A tyrosine on a helix, with leucine beside it and acidic side chains nearby, marked the binding site on this archaeal HicB-like antitoxin, a site that extended onto a neighboring strand and loop. All structures and binding effects described here were computed, not measured at the bench.

The target sequence was: MGKPKHYLDIVIVKEKLSTGRPVFVAHCTSLGITSQGSTVEDATKNIKEAIDLYLEECPEKVEEVTSESPPTFSFVEV

The starting antibody Fv was: VH: QVQLVESGPEMRKPGESLKISCKTSGYNFNRYWIAWVRQLPGKGLQWMGIIYPGRGEKRYHPSVQGHVTMSTDSSLTTAYLQWSSLKASDTGIYYCARESPFQISTDEGDSWGQGTLVTVSS VL: DIQLTQSPDSLAVSLGERATINCKSSQSIISKKLGKSGLAWYQHKSGQPPKLLFFWASIRASGVSDRFSGSGSGTDFTLTIDNLQAEDVALYYCQHFRVFEKNFGQGTKLEIK

The predicted pose of the binder on its target:
Amino acid sequence: MGKPKHYLDIVIVKEKLSTGRPVFVAHCTSLGITSQGSTVEDATKNIKEAIDLYLEECPEKVEEVTSESPPTFSFVEV
Amino acid sequence: QVQLVESGPEMRKPGESLKISCKTSGYNFNRYWIAWVRQLPGKGLQWMGIIYPGRGEKRYHPSVQGHVTMSTDSSLTTAYLQWSSLKASDTGIYYCARESPFQISTDEGDSWGQGTLVTVSS
Amino acid sequence: DIQLTQSPDSLAVSLGERATINCKSSQSIISKKLGKSGLAWYQHKSGQPPKLLFFWASIRASGVSDRFSGSGSGTDFTLTIDNLQAEDVALYYCQHFRVFEKNFGQGTKLEIK
């Protein structure tokens, strides 16, 4: 029997380091985890490792902060 | 732009209480954890714990569990570290830092406060 | 709980020479998923907060001189400072970020000989 899949949302934003060099910063607001990488792919990999470690140490958080289907995101212009 | 400004030096006697502060600015306070790191005389840096203002989650290093309390006030974008009863062995410099669990949050490092000197002596 | 032990506790090195600082973890801190070890190095000068030098053992933090290098994996790690300069006099610490309790090594004091 396979495990149910659990989803957490992340937001990736492009930022600049103090040197002016661009970087991608991934945020998981549900857990307060932030990672970065030189590409979107690297930032995603790095934050997933930290999320996985967090949930291994705090398995009770899985039901508290995840959903069993991927969330839908939308934007509004202001 | 990101700043963590800690409260000034403190002098106390053993058994007294103390609350020191770490005022933050330049970022969304509720989206990042704040860690406390101390340097005791003749010893190295010690990670003390971490607190997440967004959900109130906190984790203490076992060596300070039950001895210190971390808290936050999101309206003041401020993190606190407090003792109900100081010991002489608490003498040291206390840093706050913006951190992420299981990760180094930025390759620039260094969203650290300046440090608060706490002196506890008879 | 994961403990880090540095060696030596202190060293004195002549200007222009190489300083080498070792850090050993009580258990492996490698991420099998990333193929990287959760180890950082810090420089700490009196009156200043700690400054990040490396993370993931060998990835240079922004603004860190190329005279510094970090290496190692699993349990054994090395910080190397080539062409030592007077400005490198400081305390140096390794730190892991593999579990919640991010322990530091005991520190290494680097001085000019």
């Amino acid at each position: 029997m396979g495990k149910p899949k659990h989803y957490l949302d992340i937001v990736i934003v492009k930022e600049k380091l103090s040197t002016g060099r661009p970087v991608f910063v991934a945020h998981c607001t549900s857990l307060g985890i932030t990672s970065q990488g030189s590409t979107v792919e690297d930032a995603t990999k790095n934050i997933k490792e930290a999320i996985d470690l967090y949930l291994e140490e705090c398995p009770e958080k899985v039901e508290e902060v995840t959903s069993e289907s991927p969330p839908t995101f939308s934007f509004v212009e202001v | 732009q990101v700043q963590l400004v800690e409260s000034g030096p403190e002098m106390r006697k053993p058994g007294e209480s103390l609350k020191i502060s770490c005022k933050t600015s330049g970022y969304n306070f509720n989206r990042y954890w704040i860690a406390w790191v101390r340097q005791l005389p003749g010893k190295g840096l010690q990670w003390m714990g971490i607190i997440y203002p967004g959900r109130g989650e906190k984790r203490y290093h076992p060596s300070v569990q039950g001895h210190v309390t971390m808290s936050t006030d999101s309206s003041l974008t401020t993190a606190y570290l407090q003792w109900s009863s100081l010991k002489a062995s608490d003498t040291g410099i206390y840093y706050c830092a913006r951190e992420s669990p299981f990760q180094i949050s930025t390759d620039e490092g260094d969203s650290w406060g300046q440090g608060t000197l706490v002196t506890v002596s008879s | 709980d994961i403990q880090l032990t540095q060696s030596p506790d202190s060293l004195a090195v002549s200007l222009g020479e190489r300083a080498t600082i070792n850090c050993k973890s009580s258990q492996s801190i490698i991420s099998k998923k990333l193929g990287k070890s959760g180890l950082a190095w810090y420089q700490h000068k009196s009156g200043q907060p700690p400054k990040l030098l490396f993370f993931w053992a060998s990835i240079r933090a922004s603004g860190v001189s190329d005279r510094f290098s970090g290496s190692g994996s699993g349990t054994d790690f090395t910080l190397t400072i080539d062409n030592l300069q007077a400005e490198d006099v400081a305390l140096y610490y390794c730190q892991h970020f593999r579990v919640f309790e991010k322990n530091f090594g005991q520190g290494t004091k680097l001085e000019i000989k």

Binder residues are labeled HC (heavy chain) or LC (light chain), and unlabeled residues belong to the target. Numbering is sequential along each chain. Each candidate was made from, and compared with, the template, the best design up to that point.

## Candidate 1

HC D107, which formed a salt bridge with R21 and hydrogen-bonded to Q36, became N. LC L34, against K45 and E49, became D, and LC F100, against Y54 and E57, became N. For these mutations, predicted binding was lower.

Both asparagines made only faint contact, and LC D34 sat near E49. Lost interactions and charge repulsion probably both contributed.

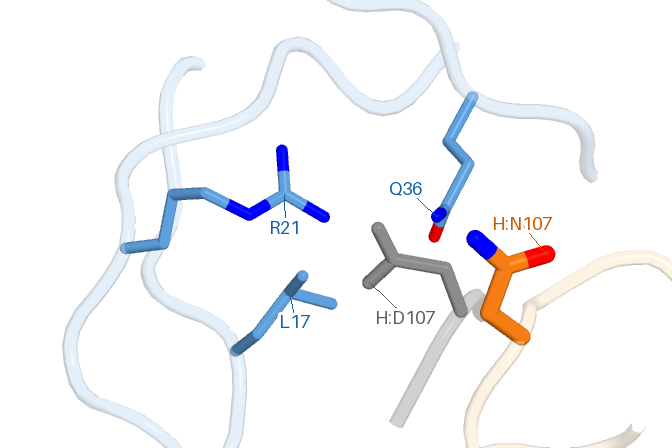
D to N at HC position 107 near target L17, R21 and Q36, with the old side chain gray, the new one orange and target residues blue. Throughout, dashed lines are the polar contacts of just the one model drawn; the text follows the consensus of the predictions, so the two can differ.

## Candidate 2

The mutations were R to F at HC position 31, S to T at HC 105 and D to E at HC 107. The first two residues had only grazed the target, while the aspartate held R21 and Q36. In simulations, this variant was predicted to bind more favorably, and it became the template.

HC F31 rested against T29. The longer HC E107 kept the R21 salt bridge and reached L17, though without the Q36 hydrogen bonds. Added nonpolar contact may explain the gain.

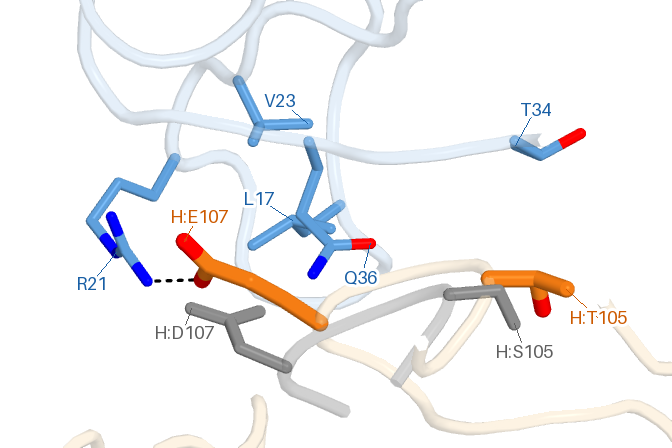
D to E at HC 107 and S to T at HC 105, with target L17, R21, T34 and Q36.

## Candidate 3

HC G54, without lasting contacts, became L. HC F102, against A50, L53 and Y54, became V, and LC L34, against K45 and E49, became K. Following these mutations, the binder was predicted to bind about as strongly as before, and the template stayed.

The valine kept the ring's partners, HC L54 met T29, and LC K34 paired with E49. However, the binder shifted and HC Q103 lost its hydrogen bond to S35, so gains and losses may have canceled.

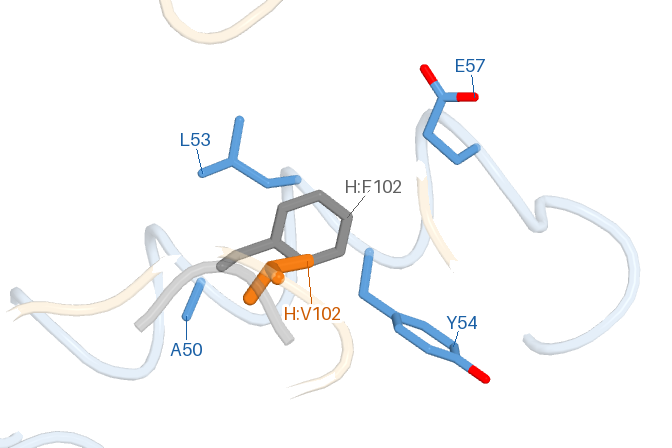
F to V at HC 102, with target A50, L53, Y54 and E57.

## Candidate 4

HC Y32, lying against H27 and T34, became Q. HC E107, the partner of L17 and R21, became T, and LC S31, hydrogen-bonded to E49, became N. With these mutations introduced, predicted affinity fell sharply.

HC Q32 and HC T107 scarcely reached the target, and LC N31 touched L53 instead of bonding to E49. Weakening three separate attachments probably explained the large drop.

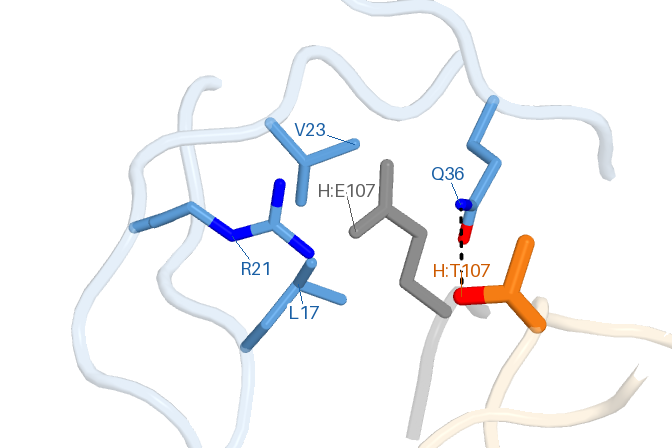
E to T at HC 107, with target L17, R21 and Q36.

## Candidate 5

The mutations were Y to F at HC position 32 (against H27 and T34), F to Y at HC 102 (against A50, L53 and Y54) and E to V at HC 107 (against L17 and R21). The computed verdict was essentially unchanged binding, so the template stayed.

In a shifted complex, HC F32 met V25 and T34, HC Y102 met L53, Y54 and E57, and HC V107 met Q36. Apparently neither the hydroxyl of HC Y32 nor the R21 salt bridge was indispensable.

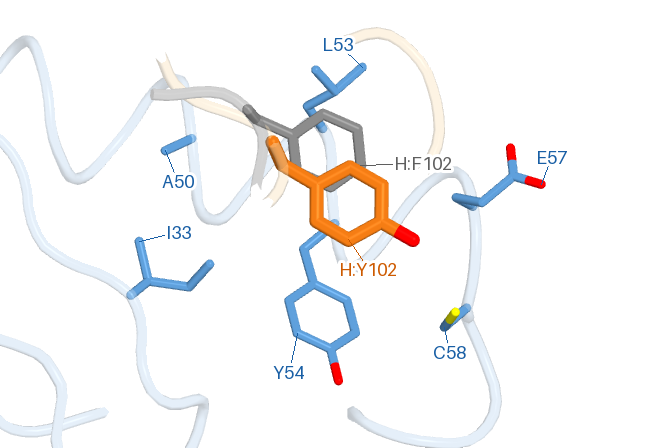
F to Y at HC 102, with target A50, L53, Y54 and E57.

## Candidate 6

HC F31, against T29, reverted to R. HC P101, against Y54, became I, and LC K36, which brushed N46, became R. For this binder, the mutations were predicted to hinder binding.

LC R36 paired with E49 but approached the positive K45. HC R31 met H27 and HC I101 kept Y54, while a shift parted HC W33 from Y54. Repulsion or the missing ring may have mattered.

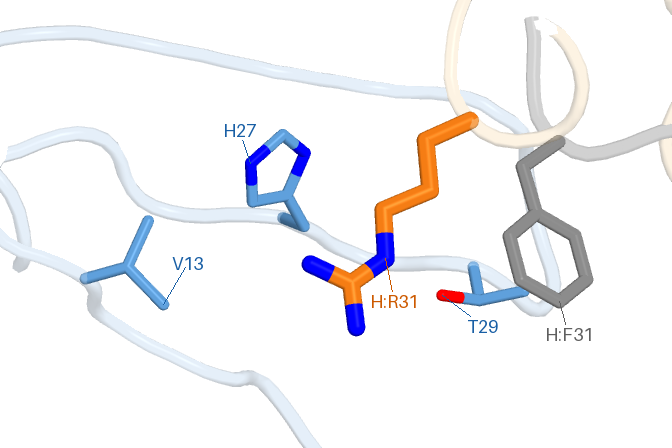
F to R at HC 31, with target V13, H27 and T29.

## Candidate 7

HC R55, which bonded to the S30 backbone and paired with E64, became W. HC S100, hydrogen-bonded to the T34 backbone, became L, and LC S31, bonded to E49, became E. For this combination, predicted binding was much lower.

HC W55 spread across T29 to G32 and HC L100 met Q36, but the binder moved, and HC W33 and HC Y52 lost backbone hydrogen bonds to that loop. LC E31 also approached E56. The new packing probably could not repay the broken bonds and repulsion.

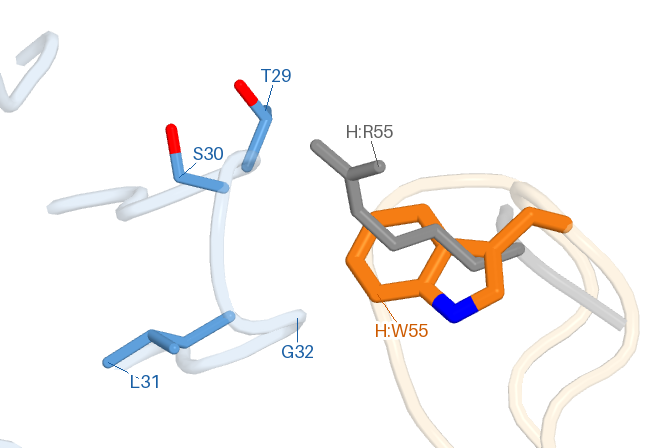
R to W at HC 55, with target T29 to G32 and the old binder overlaid on the new pose.

## Candidate 8

HC Y52, which bonded to the T29 backbone and covered L31 and G32, became S. HC Q103, hydrogen-bonded to S35 and the N46 backbone, became L, and HC E107, against L17 and R21, became I. In simulations, this variant was predicted to bind about as favorably as the template, which was retained.

The binder shifted, and HC S52 lost contact. HC L103 still touched S35 and A50, while HC I107 nestled among L17, V23, Q36 and G37. Nonpolar packing may have offset the lost polar bonds.

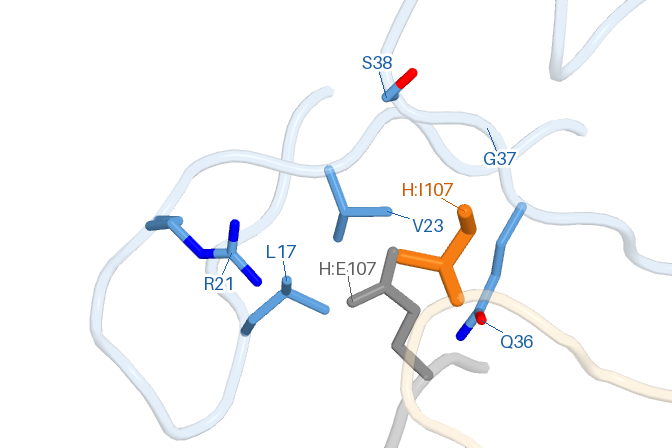
E to I at HC 107, with target L17, R21, V23, Q36 and G37.

## Candidate 9

The mutations were Y to N at HC position 32 (against H27 and T34), F to I at HC 102 (against A50, L53 and Y54) and T to N at HC 106 (grazing Q36). Following these mutations, the binder was predicted to bind more weakly.

The complex shifted, yet HC I102 kept its partners and HC N106 remained peripheral. HC N32 only brushed T34, making the lost ring a likely cause, as in candidate 4.

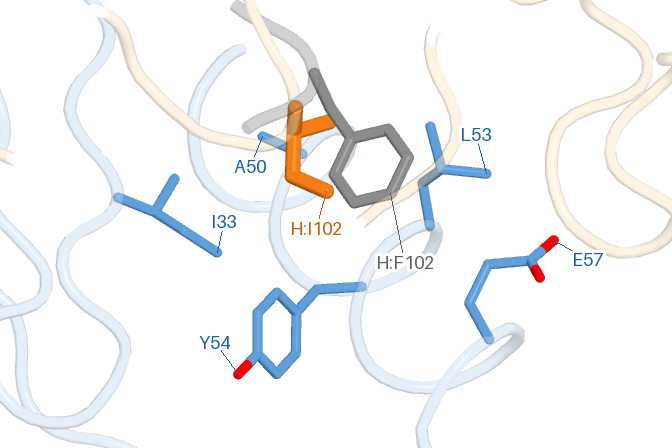
F to I at HC 102, with target A50, L53 and Y54.

## Candidate 10

HC Y52, bonded to the T29 backbone, became W. HC T105, grazing T34 and Q36, became N, and LC F100, against Y54 and E57, became R. With these mutations introduced, predicted affinity fell.

HC W52 covered the loop without that bond, HC N105 bonded to Q36 and E49, and LC R100 touched C58 and paired with E60. These gains perhaps failed to compensate for both LC 100 and HC W33 leaving Y54.

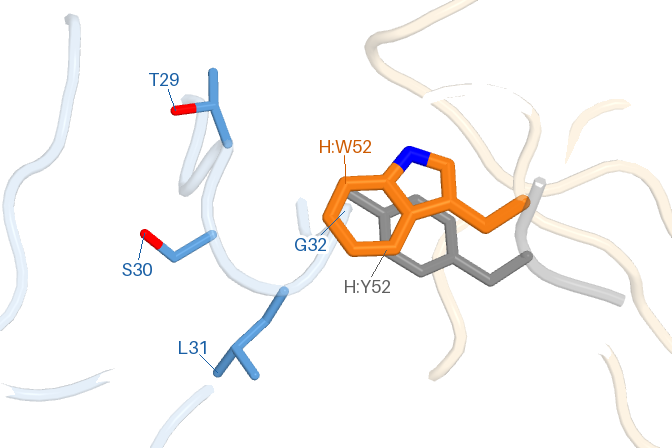
Y to W at HC 52, with target T29 to G32.

## Candidate 11

HC E107, against L17 and R21, became L. LC S62, brushing L17 and T19, became N, and LC F100, against Y54 and E57, became L. The computed verdict was greatly reduced binding.

HC L107 and LC N62 hardly engaged the target, and LC L100 touched only C58. Unlike valine or isoleucine, leucine at HC 107 found no replacement packing, which probably compounded the loss of the LC ring from Y54.

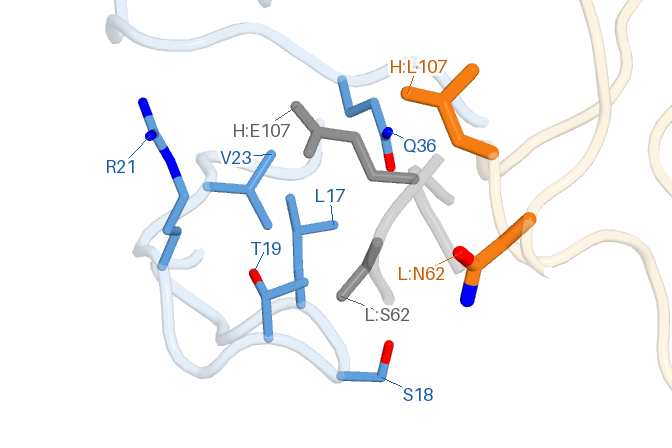
E to L at HC 107 and S to N at LC 62, with target L17, S18, T19, R21 and Q36.

## Candidate 12

HC P101, against Y54, became L. HC F102, against A50, L53 and Y54, became V, and LC G38, without lasting contacts, became R. For this binder, the mutations were predicted to help binding, and the candidate became the template.

The binder resettled, with HC L101 reaching I33 as well as Y54, HC V102 against A50 and L53, and LC R38 forming salt bridges with E56 and E57. The valine had also appeared in the neutral candidate 3, so the leucine and arginine were likelier contributors, though neither was tested alone.

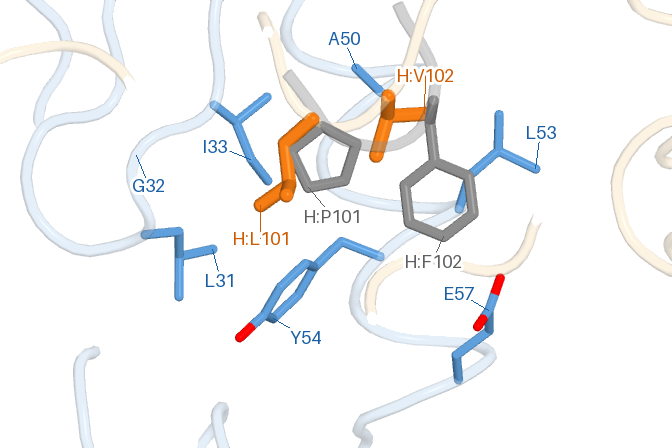
F to V at HC 102 and P to L at HC 101, with target I33, A50, L53 and Y54.

## Candidate 13

The mutations were E to D at HC position 107 (against L17), R to N at LC 38 (paired with E56 and E57) and R to H at LC 98 (against E57). For this set, predicted binding was lower.

LC H98 hydrogen-bonded to E57, but the shorter HC D107 and LC N38 barely reached their partners. Removing positive charge opposite the acidic helix was a likely cost.

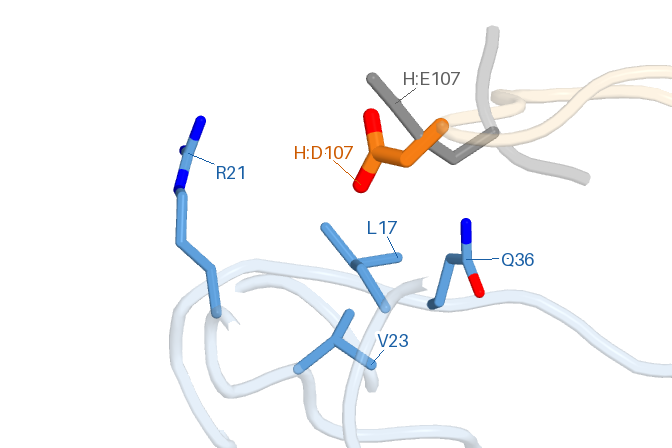
E to D at HC 107, with target L17, R21 and Q36.

## Candidate 14

HC S100, backbone-bonded to T34, became Y. HC G109, without lasting contacts, became K, and LC L34, against E49 and L53, became K. In simulations, this variant was predicted to bind more favorably, and it became the template.

HC Y100 lay against T34, HC V102 regained Y54, and LC K34 paired with E49 while still touching L53. HC K109 found no partner. Packing and charge pairing may have shared the gain, since LC K34 had brought no net improvement in candidate 3.

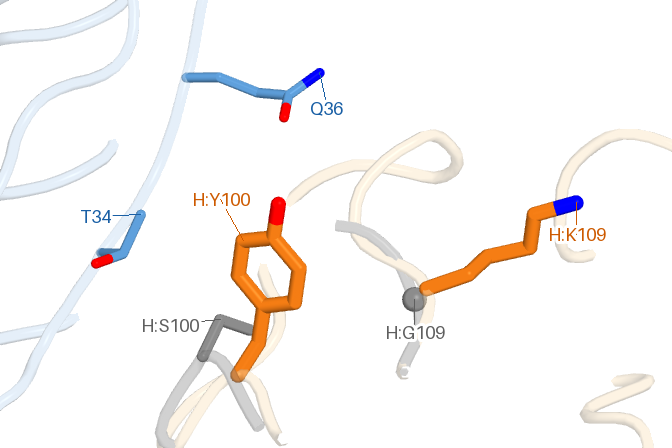
S to Y at HC 100 and G to K at HC 109, with target T34 and Q36.

## Candidate 15

The mutations were G to L at HC position 54, T to P at HC 106 and D to E at HC 110, all at residues without lasting target contacts. Following these mutations, the binder was predicted to bind about as strongly as before, and the template stayed.

Only HC L54 reached the target, at T29, a contact that apparently added little.

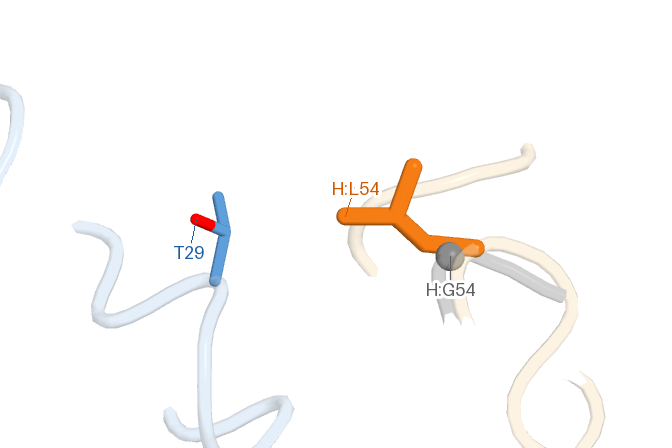
G to L at HC 54, with target T29.

## The resulting design

Candidate 14, which also carried the mutations of candidates 2 and 12, was the best design. It was predicted to bind far better than the starting Fv, through a confidently modeled interface.

Its sequence was: VH: QVQLVESGPEMRKPGESLKISCKTSGYNFNFYWIAWVRQLPGKGLQWMGIIYPGRGEKRYHPSVQGHVTMSTDSSLTTAYLQWSSLKASDTGIYYCAREYLVQITTEEKDSWGQGTLVTVSS VL: DIQLTQSPDSLAVSLGERATINCKSSQSIISKKKGKSRLAWYQHKSGQPPKLLFFWASIRASGVSDRFSGSGSGTDFTLTIDNLQAEDVALYYCQHFRVFEKNFGQGTKLEIK

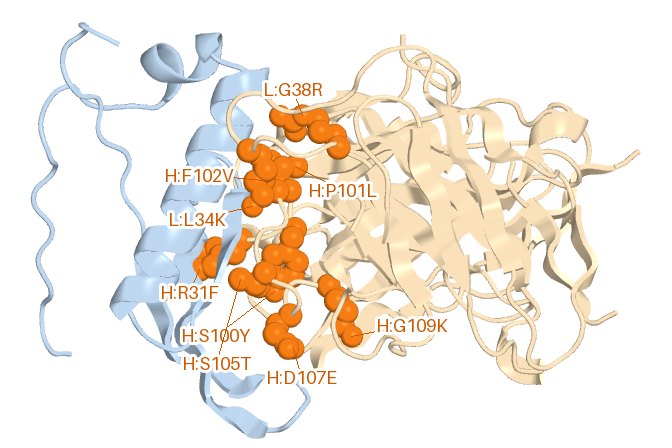
The final complex, with the target pale blue, the binder pale orange and side chains differing from the start as orange spheres.

Because mutations came in groups, preferences at single positions remained inferences. The predictions favored nonpolar side chains over I33, A50, L53 and Y54, supplied by HC L101, HC V102, HC I104 and LC F100. Every candidate replacing that phenylalanine was predicted to fare worse. Along H27, T29 and T34 the predictions favored aromatic rings at HC 31, 32 and 100, while HC W33 and HC Y52 hydrogen-bonded to the adjoining loop backbone. At HC 107, glutamate was retained, though valine and isoleucine appeared tolerable.

Opposite E49, E56 and E57, the predictions favored long, positive side chains at LC 34, 38 and 98, with serine kept at LC 31. They disfavored acidic residues at LC 31 or 34, amides in place of the HC 32 ring, and added positive charge near K45.